Changing a minibinder against a haloacid dehalogenase

The target is a haloacid dehalogenase from Actinomycetes: MVFDIDGVLVDTREIVRRAYAEVGVELPDHLWGTTWRNWLPPLCGGDLLRAQVVHDRKTRSHLDLLSRTRVTTLAGAEAARELHSRGWTVKFITSGTREVVQRTLHSADPSLNGFLAGTDLDSTGKRKALEEISPAGGVYVDDNYDLGVKVTGGSTWKLVHFHGQAETELIKEIGAVWMS

The starting minibinder is: SEETRKELEEAKKEVRELMKKHPDFEVFLFLFDMLYIADKLLDAGDEKGARKALAIIRGVVKIVRAKLESQ

Predicted starting complex, target first:
């Protein structure tokens, strides 16, 4: 089983939005869960160096917010822990920046850091990570349905869309999809 | 073996059909765990272990199905 992090394990939409807002960037809802490398450079006139500077400033703002804000876990975290405790292989992958992701998980529940298998991944990178974790396939959980379809489509991996369902419903959906 | 792999797929189908009757969550988790164990044992080439796990799954499905139908 592989889980996305933001919006699945941890409730981070508001803190991410605020971190960008503090550096003058408005993150569109439809880009939630995508790598900044895909959408921030166009906003900087295609200037990759400028986009990197903006993202570095956002990262500093984000880390400061994390030092002052508790990160709440979501039902995805409970499902991941439950499945792992029962002997399932559990890994986490993300488009998020390594330092931010590690700090976020540490703030929410430090034990979650042990499952981190990939950071800074775009949709192609996420698909490669899934195939490296298991060429035979598995279940991938993501709160961004369109991105999840892009990551899993045409592969041995199957998507479960997390939309805020309770832990028991999420585990049932994971099981049903895995059995199909 | 191909035959044991086919038995695993049939067991998955049986459990999916049982889930339509809304068994207890703990029963679901047990069957889900046992299917995963059987799958991993097959991947490791442990045919005897996988067949034992499948036998347990089939036995539990029969018991649970009978209980649900009597309600």
């Amino acid at each position: 089983m592989v889980f996305d992090i933001d919006g699945v394990l941890v409730d981070t939409r508001e803190i991410v939005r605020r971190a960008y807002a503090e550096v003058g960037v408005e993150l569109p809802d439809h880009l939630w869960g995508t790598t900044w490398r895909n959408w921030l450079p166009p906003l900087c006139g295609g200037d990759l160096l400028r986009a990197q500077v903006v993202h570095d400033r956002k990262t500093r703002s984000h880390l400061d917010l994390l030092s002052r804000t508790r990160v709440t876990t979501l039902a995805g975290a409970e499902a991941a822990r439950e499945l792992h405790s029962r002997g399932w292989t559990v890994k986490f992958i993300t488009s998020g920046t390594r330092e931010v992701v590690q700090r976020t998980l540490h703030s929410a529940d430090p034990s979650l850091n042990g499952f981190l298998a990939g950071t800074d991944l775009d949709s192609t990178g996420k698909r490669k990570a899934l195939e490296e974790i298991s060429p035979a396939g598995g279940v991938y959980v993501d709160d961004n349905y369109d991105l999840g379809v892009k990551v899993t489509g045409g592969s041995t991996w199957k998507l479960v869309h997390f939309h805020g369902q309770a832990e028991t419903e999420l585990i049932k959906e994971i099981g049903a999809v895995w059995m199909s | 073996s191909e035959e044991t792999r086919k038995e695993l797929e049939e067991a998955k189908k049986e459990v999916r059909e049982l889930m339509k009757k809304h068994p207890d969550f703990e029963v679901f988790l047990f069957l889900f765990d046992m299917l995963y164990i059987a799958d991993k044992l097959l991947d490791a080439g442990d045919e005897k272990g996988a067949r034992k796990a499948l036998a347990i799954i089939r036995g539990v499905v029969k018991i649970v199905r009978a209980k649900l139908e009597s309600q």

Every structure here, and every gain, loss or lack of effect, is a computational estimate rather than a measurement.

1. What follows from changing the binder's phenylalanine 32 to isoleucine and leucine 35 to valine? Both touch the target's Trp178 and Met179, and Phe32 also reaches Met1, Trp88, Ile174 and Gly175. The pair is predicted to be very harmful, and no reliable complex emerges. Smaller, beta-branched side chains may fit this hydrophobic patch poorly and weaken the binder's second helix. The starting design remains the baseline.

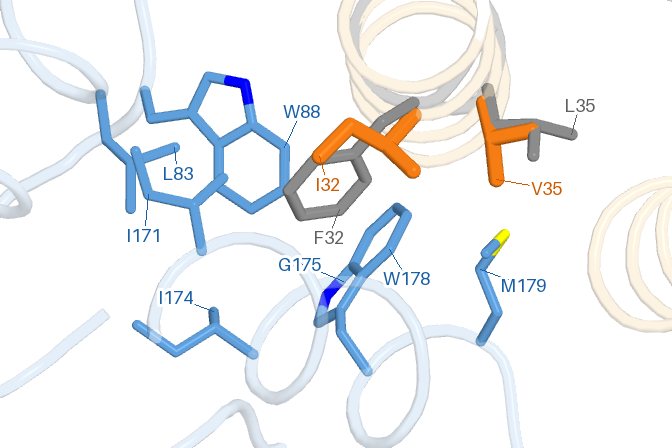
Phenylalanine 32 to isoleucine and leucine 35 to valine near the target's Trp88, Trp178 and Met179, with old side chains gray, new ones orange and target residues blue. Each close-up shows one of several predicted models, with close polar atoms joined by dashes; the text follows the consensus of the predictions, so the two can differ.

2. What about phenylalanine 25 to leucine with phenylalanine 32 to leucine? Phe25 lies against the target's Thr168, Ile171 and Lys172, while Phe32 fills the patch just described. A weaker binder is expected, so the baseline stands. Leu32 keeps the target's Trp88, Gly175, Trp178 and Met179, but Leu25 loses its hold and the binder's Phe28 leaves Ile171. That end of the interface may need the larger ring.

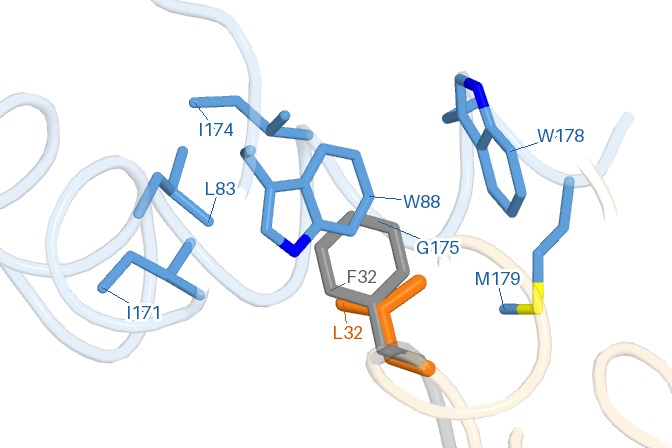
Phenylalanine 32 to leucine near the target's Trp88, Gly175 and Trp178.

3. How does the binder fare with leucine 29 to histidine and tyrosine 36 to tryptophan? Leu29 touches the target's Arg86, while Tyr36 rests against Trp88 and Trp178 and hydrogen-bonds to Thr89, including its backbone. The combination is predicted to be severely harmful and is dropped. Its placement is uncertain, but tryptophan lacks tyrosine's hydroxyl and histidine makes a nonpolar contact polar, so either could be responsible.

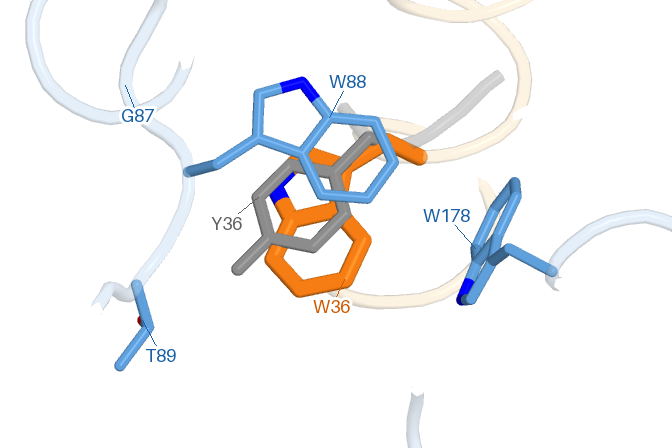
Tyrosine 36 to tryptophan beside the target's Trp88, Thr89 and Trp178.

4. Suppose we change lysine 12 to leucine and phenylalanine 28 to leucine? Lys12, on the first helix, meets the target's Trp178 and Met179, and Phe28 covers Ile171, Lys172, Gly175 and Met179. This variant is expected to be a much weaker binder and is set aside. With no dependable structure, one can only suspect that leucine lacks the reach of lysine or the breadth of phenylalanine.

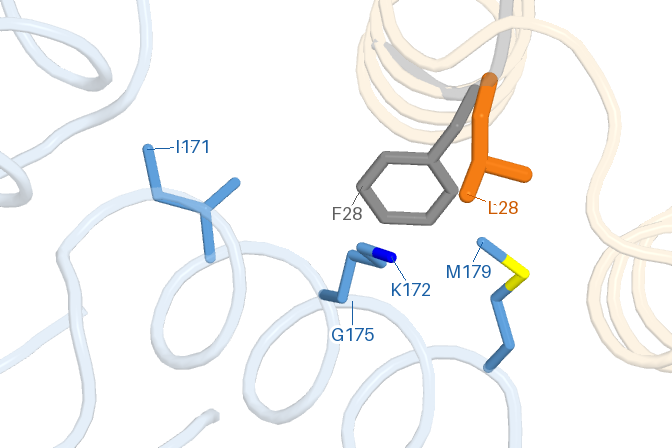
Phenylalanine 28 to leucine, overlaid on the baseline pose near the target's Ile171, Lys172 and Met179.

5. What happens with phenylalanine 32 to leucine and methionine 34 to glutamine? Phe32 sits between the target's Trp88 and Trp178, whereas Met34 has no lasting contact with the target. The pair is predicted to be helpful, and both changes enter the baseline. Leu32 retains the target's Trp88, Gly175 and Trp178, and Gln34 stays off the interface. The contacts do not explain the gain, but Leu32 is evidently acceptable, which points to position 25 in trial 2.

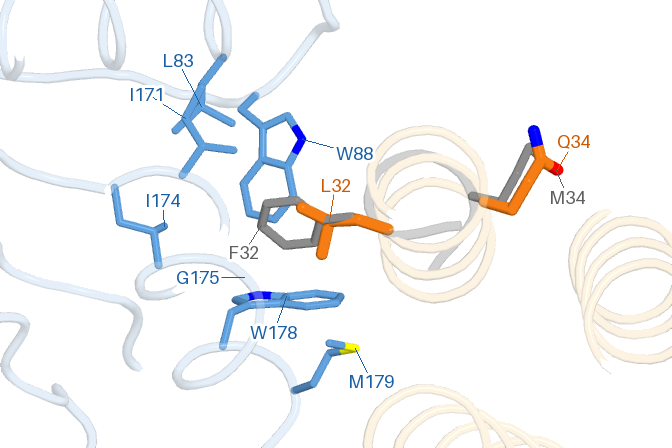
Phenylalanine 32 to leucine and methionine 34 to glutamine, with the target's Trp88, Gly175 and Trp178.

6. What does aspartate 33 to alanine do? Asp33 forms a salt bridge with the target's Arg86. The result is expected to be a stronger binder and becomes the baseline. Ala33 only grazes the target's Arg86 and Trp88, but the binder's Met19, Leu29 and Tyr36 gain contacts with the target's Lys172, Glu82 and Gly87, respectively. A small, helix-favoring residue may let the surfaces settle together, outweighing the lost bridge.

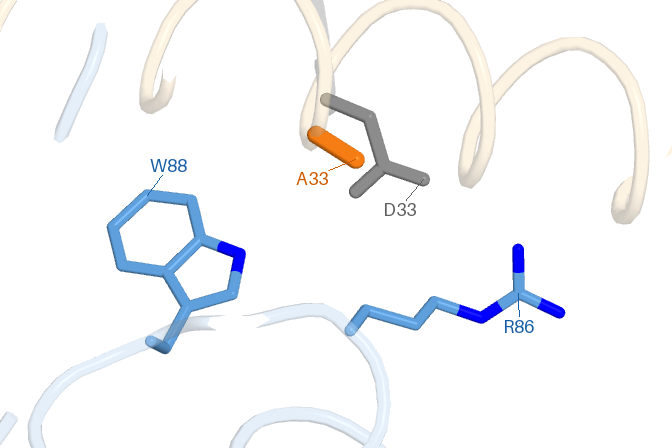
Aspartate 33 to alanine beside the target's Arg86 and Trp88.

7. And arginine 16 to alanine? Arg16 lies along the target's last residues, Met179 and Ser180. The change is predicted to be harmless but brings no clear gain, so the baseline keeps arginine. Ala16 just brushes the target's Met179, which the binder's Phe28 now touches, perhaps making up the loss.

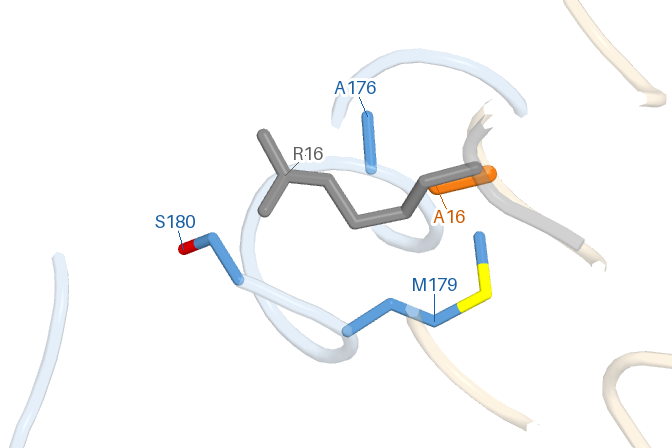
Arginine 16 to alanine near the target's Met179 and Ser180.

8. What comes of lysine 12 to leucine with arginine 16 to threonine? Between them, the old side chains cover the target's Trp178, Met179 and Ser180. Much weaker binding is expected, and neither change is kept. No trustworthy complex forms. Since position 16 tolerates alanine and Leu12 also appears in trial 4, suspicion falls on Leu12, although threonine could strain the helix.

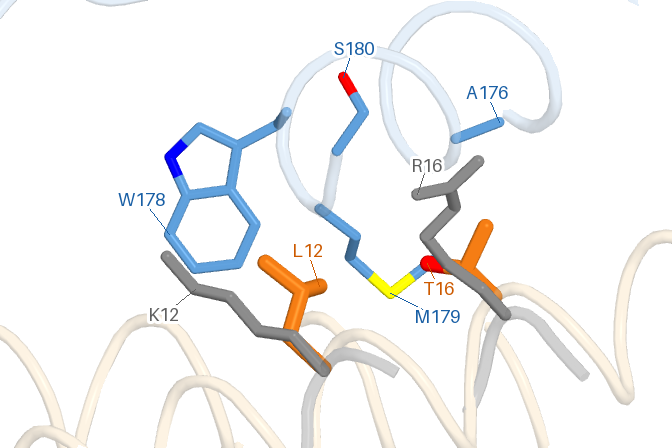
Lysine 12 to leucine and arginine 16 to threonine, overlaid on the baseline pose by the target's Trp178, Met179 and Ser180.

9. What is the effect of leucine 32 to arginine? Leu32 nestles against the target's Trp88, Gly175, Trp178 and Met179. This single change is predicted to be highly harmful and is discarded. The binder can no longer be placed reliably, probably because a long, charged side chain is costly to bury in a nonpolar patch.

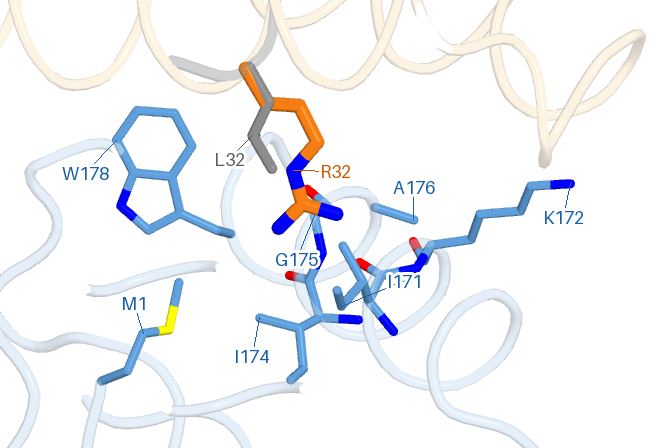
Leucine 32 to arginine, overlaid on the baseline pose near the target's Ile174, Gly175 and Trp178.

10. How about methionine 19 to tyrosine with tyrosine 36 to isoleucine? Met19 touches the target's Lys172, while Tyr36 contacts Gly87, Trp88 and Trp178 and hydrogen-bonds to Thr89. A far weaker binder is expected, and the baseline holds. Tyr19 adds a hydrogen bond to the target's Lys172, but Ile36 keeps only the two tryptophans, and contacts shift at binder positions 28 and 32. Losing the Thr89 bonds is a likely cause, consistent with trial 3.

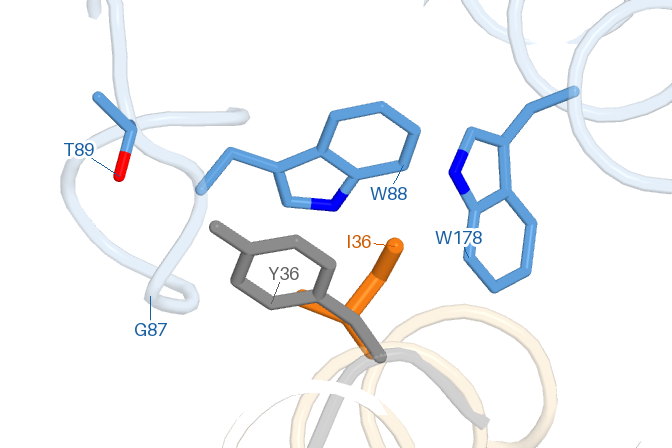
Tyrosine 36 to isoleucine beside the target's Gly87, Trp88, Thr89 and Trp178.

11. Where do alanine 33 to isoleucine and leucine 35 to serine lead? Ala33 skims the target's Arg86 and Trp88, and Leu35 leans on Trp178 and Met179. Together the changes are predicted to be very harmful, so both are dropped. The binding geometry is unresolved. Isoleucine may crowd position 33, while serine, like valine in trial 1, offers less nonpolar surface at 35.

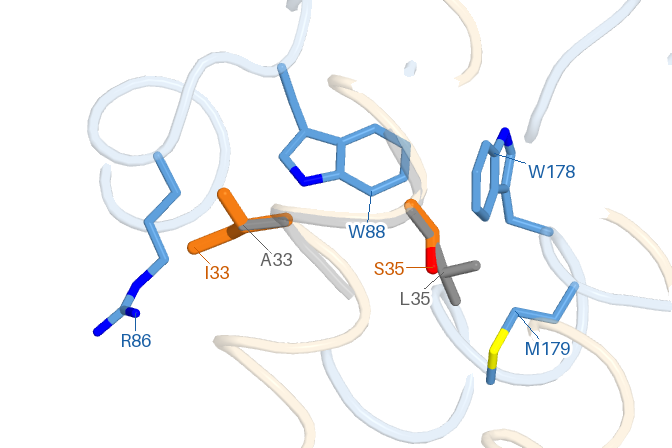
Alanine 33 to isoleucine and leucine 35 to serine, overlaid on the baseline pose near the target's Arg86, Trp88, Trp178 and Met179.

12. What results from isoleucine 37 to leucine and aspartate 43 to glutamate? Neither old residue consistently touches the target. The pair is predicted to be helpful and joins the baseline. The new residues also stay clear, so contacts offer no explanation. Both favor helices more than those they replace, which may steady the second helix.

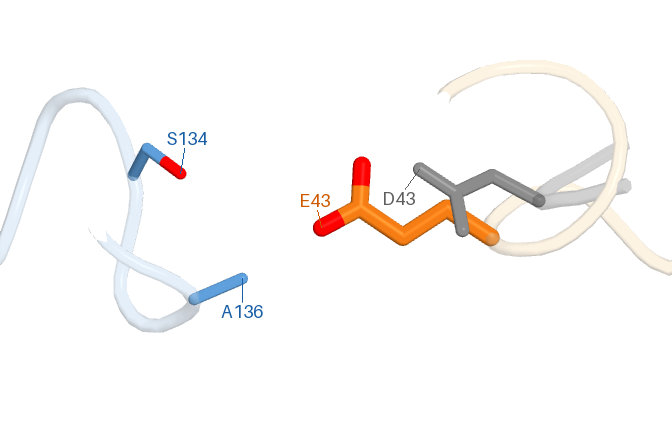
Aspartate 43 to glutamate, with the target's Ser134 and Ala136.

13. What of valine 27 to glycine and alanine 55 to serine? These lie on the second and third helices, out of regular contact with the target. The variant is expected to be a weaker binder and is not kept. Neither new residue reaches the target, yet the binder's Phe25 loses its contacts, while its Asp24 and the backbone of Pro23 make polar bonds to the target's Lys172. Flexible glycine may loosen the helix that positions Phe25.

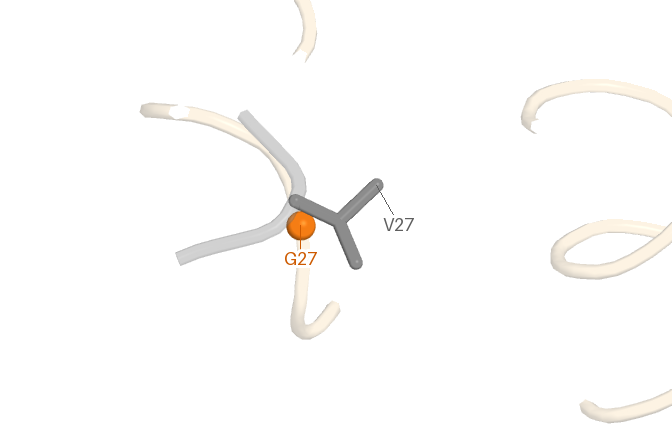
Valine 27 to glycine, with no target residue near enough to draw.

14. How does the design respond to leucine 31 to methionine and arginine 58 to lysine? Neither old side chain engages the target persistently. The pair is predicted to be harmless, with no real benefit, leaving the baseline as it is. Both replacements remain off the interface and preserve hydrophobicity or charge, which probably explains the small effect.

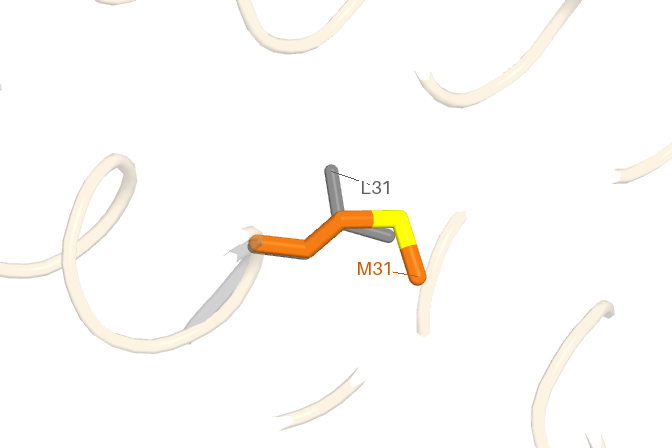
Leucine 31 to methionine, with no target residue nearby.

15. What follows from arginine 16 to alanine with phenylalanine 30 to isoleucine? Arg16 now touches the target's Met179 and hydrogen-bonds to its backbone, while Phe30 grazes Arg86. The combination is predicted to be harmful and is set aside. Ala16 loses the bond, Ile30 still only grazes the target's Arg86, and the binder's Phe28 gains Gly175 and Met179. Trial 7 casts suspicion on Ile30, though Arg16 may matter more in this baseline.

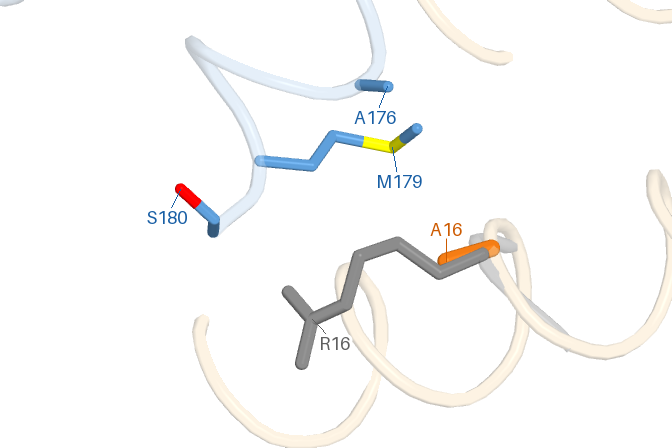
Arginine 16 to alanine near the target's Ala176, Met179 and Ser180.

The best design comes from trial 12 and carries Leu32, Ala33, Gln34, Leu37 and Glu43. It is expected to be a much stronger binder than the starting design, and its interface is modelled with confidence.

Its sequence is: SEETRKELEEAKKEVRELMKKHPDFEVFLFLLAQLYLADKLLEAGDEKGARKALAIIRGVVKIVRAKLESQ

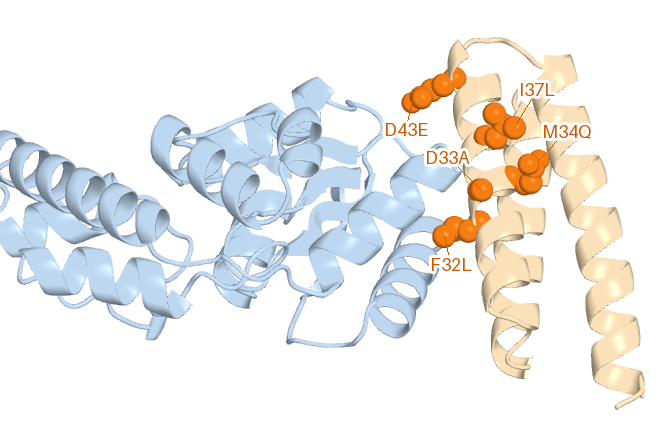
The final complex, with the target pale blue, the binder pale orange and side chains that differ from the start as orange spheres.

The predictions favor a largely nonpolar binder face against the target's Trp88 and its helix from Thr168 to Met179. On the binder, that means leucine at 32 and 35, aromatic rings at 25 and 28, and a tyrosine at 36 that hydrogen-bonds to the target's Thr89. Position 33 does best with small alanine, beside Leu29, while the binder's Glu26 pairs with the target's Arg86. The binder's Lys12, Val15, Arg16 and Asp39 surround the target's Trp178 and Met179, with Lys12 apparently worth keeping.

The predictions disfavor arginine at 32 and, less certainly because those changes come in pairs, shrinking 12, 25, 28 or 35, replacing Tyr36, or putting bulk at 33. They also lean toward helix-favoring residues, and against glycine, in the second helix behind the interface.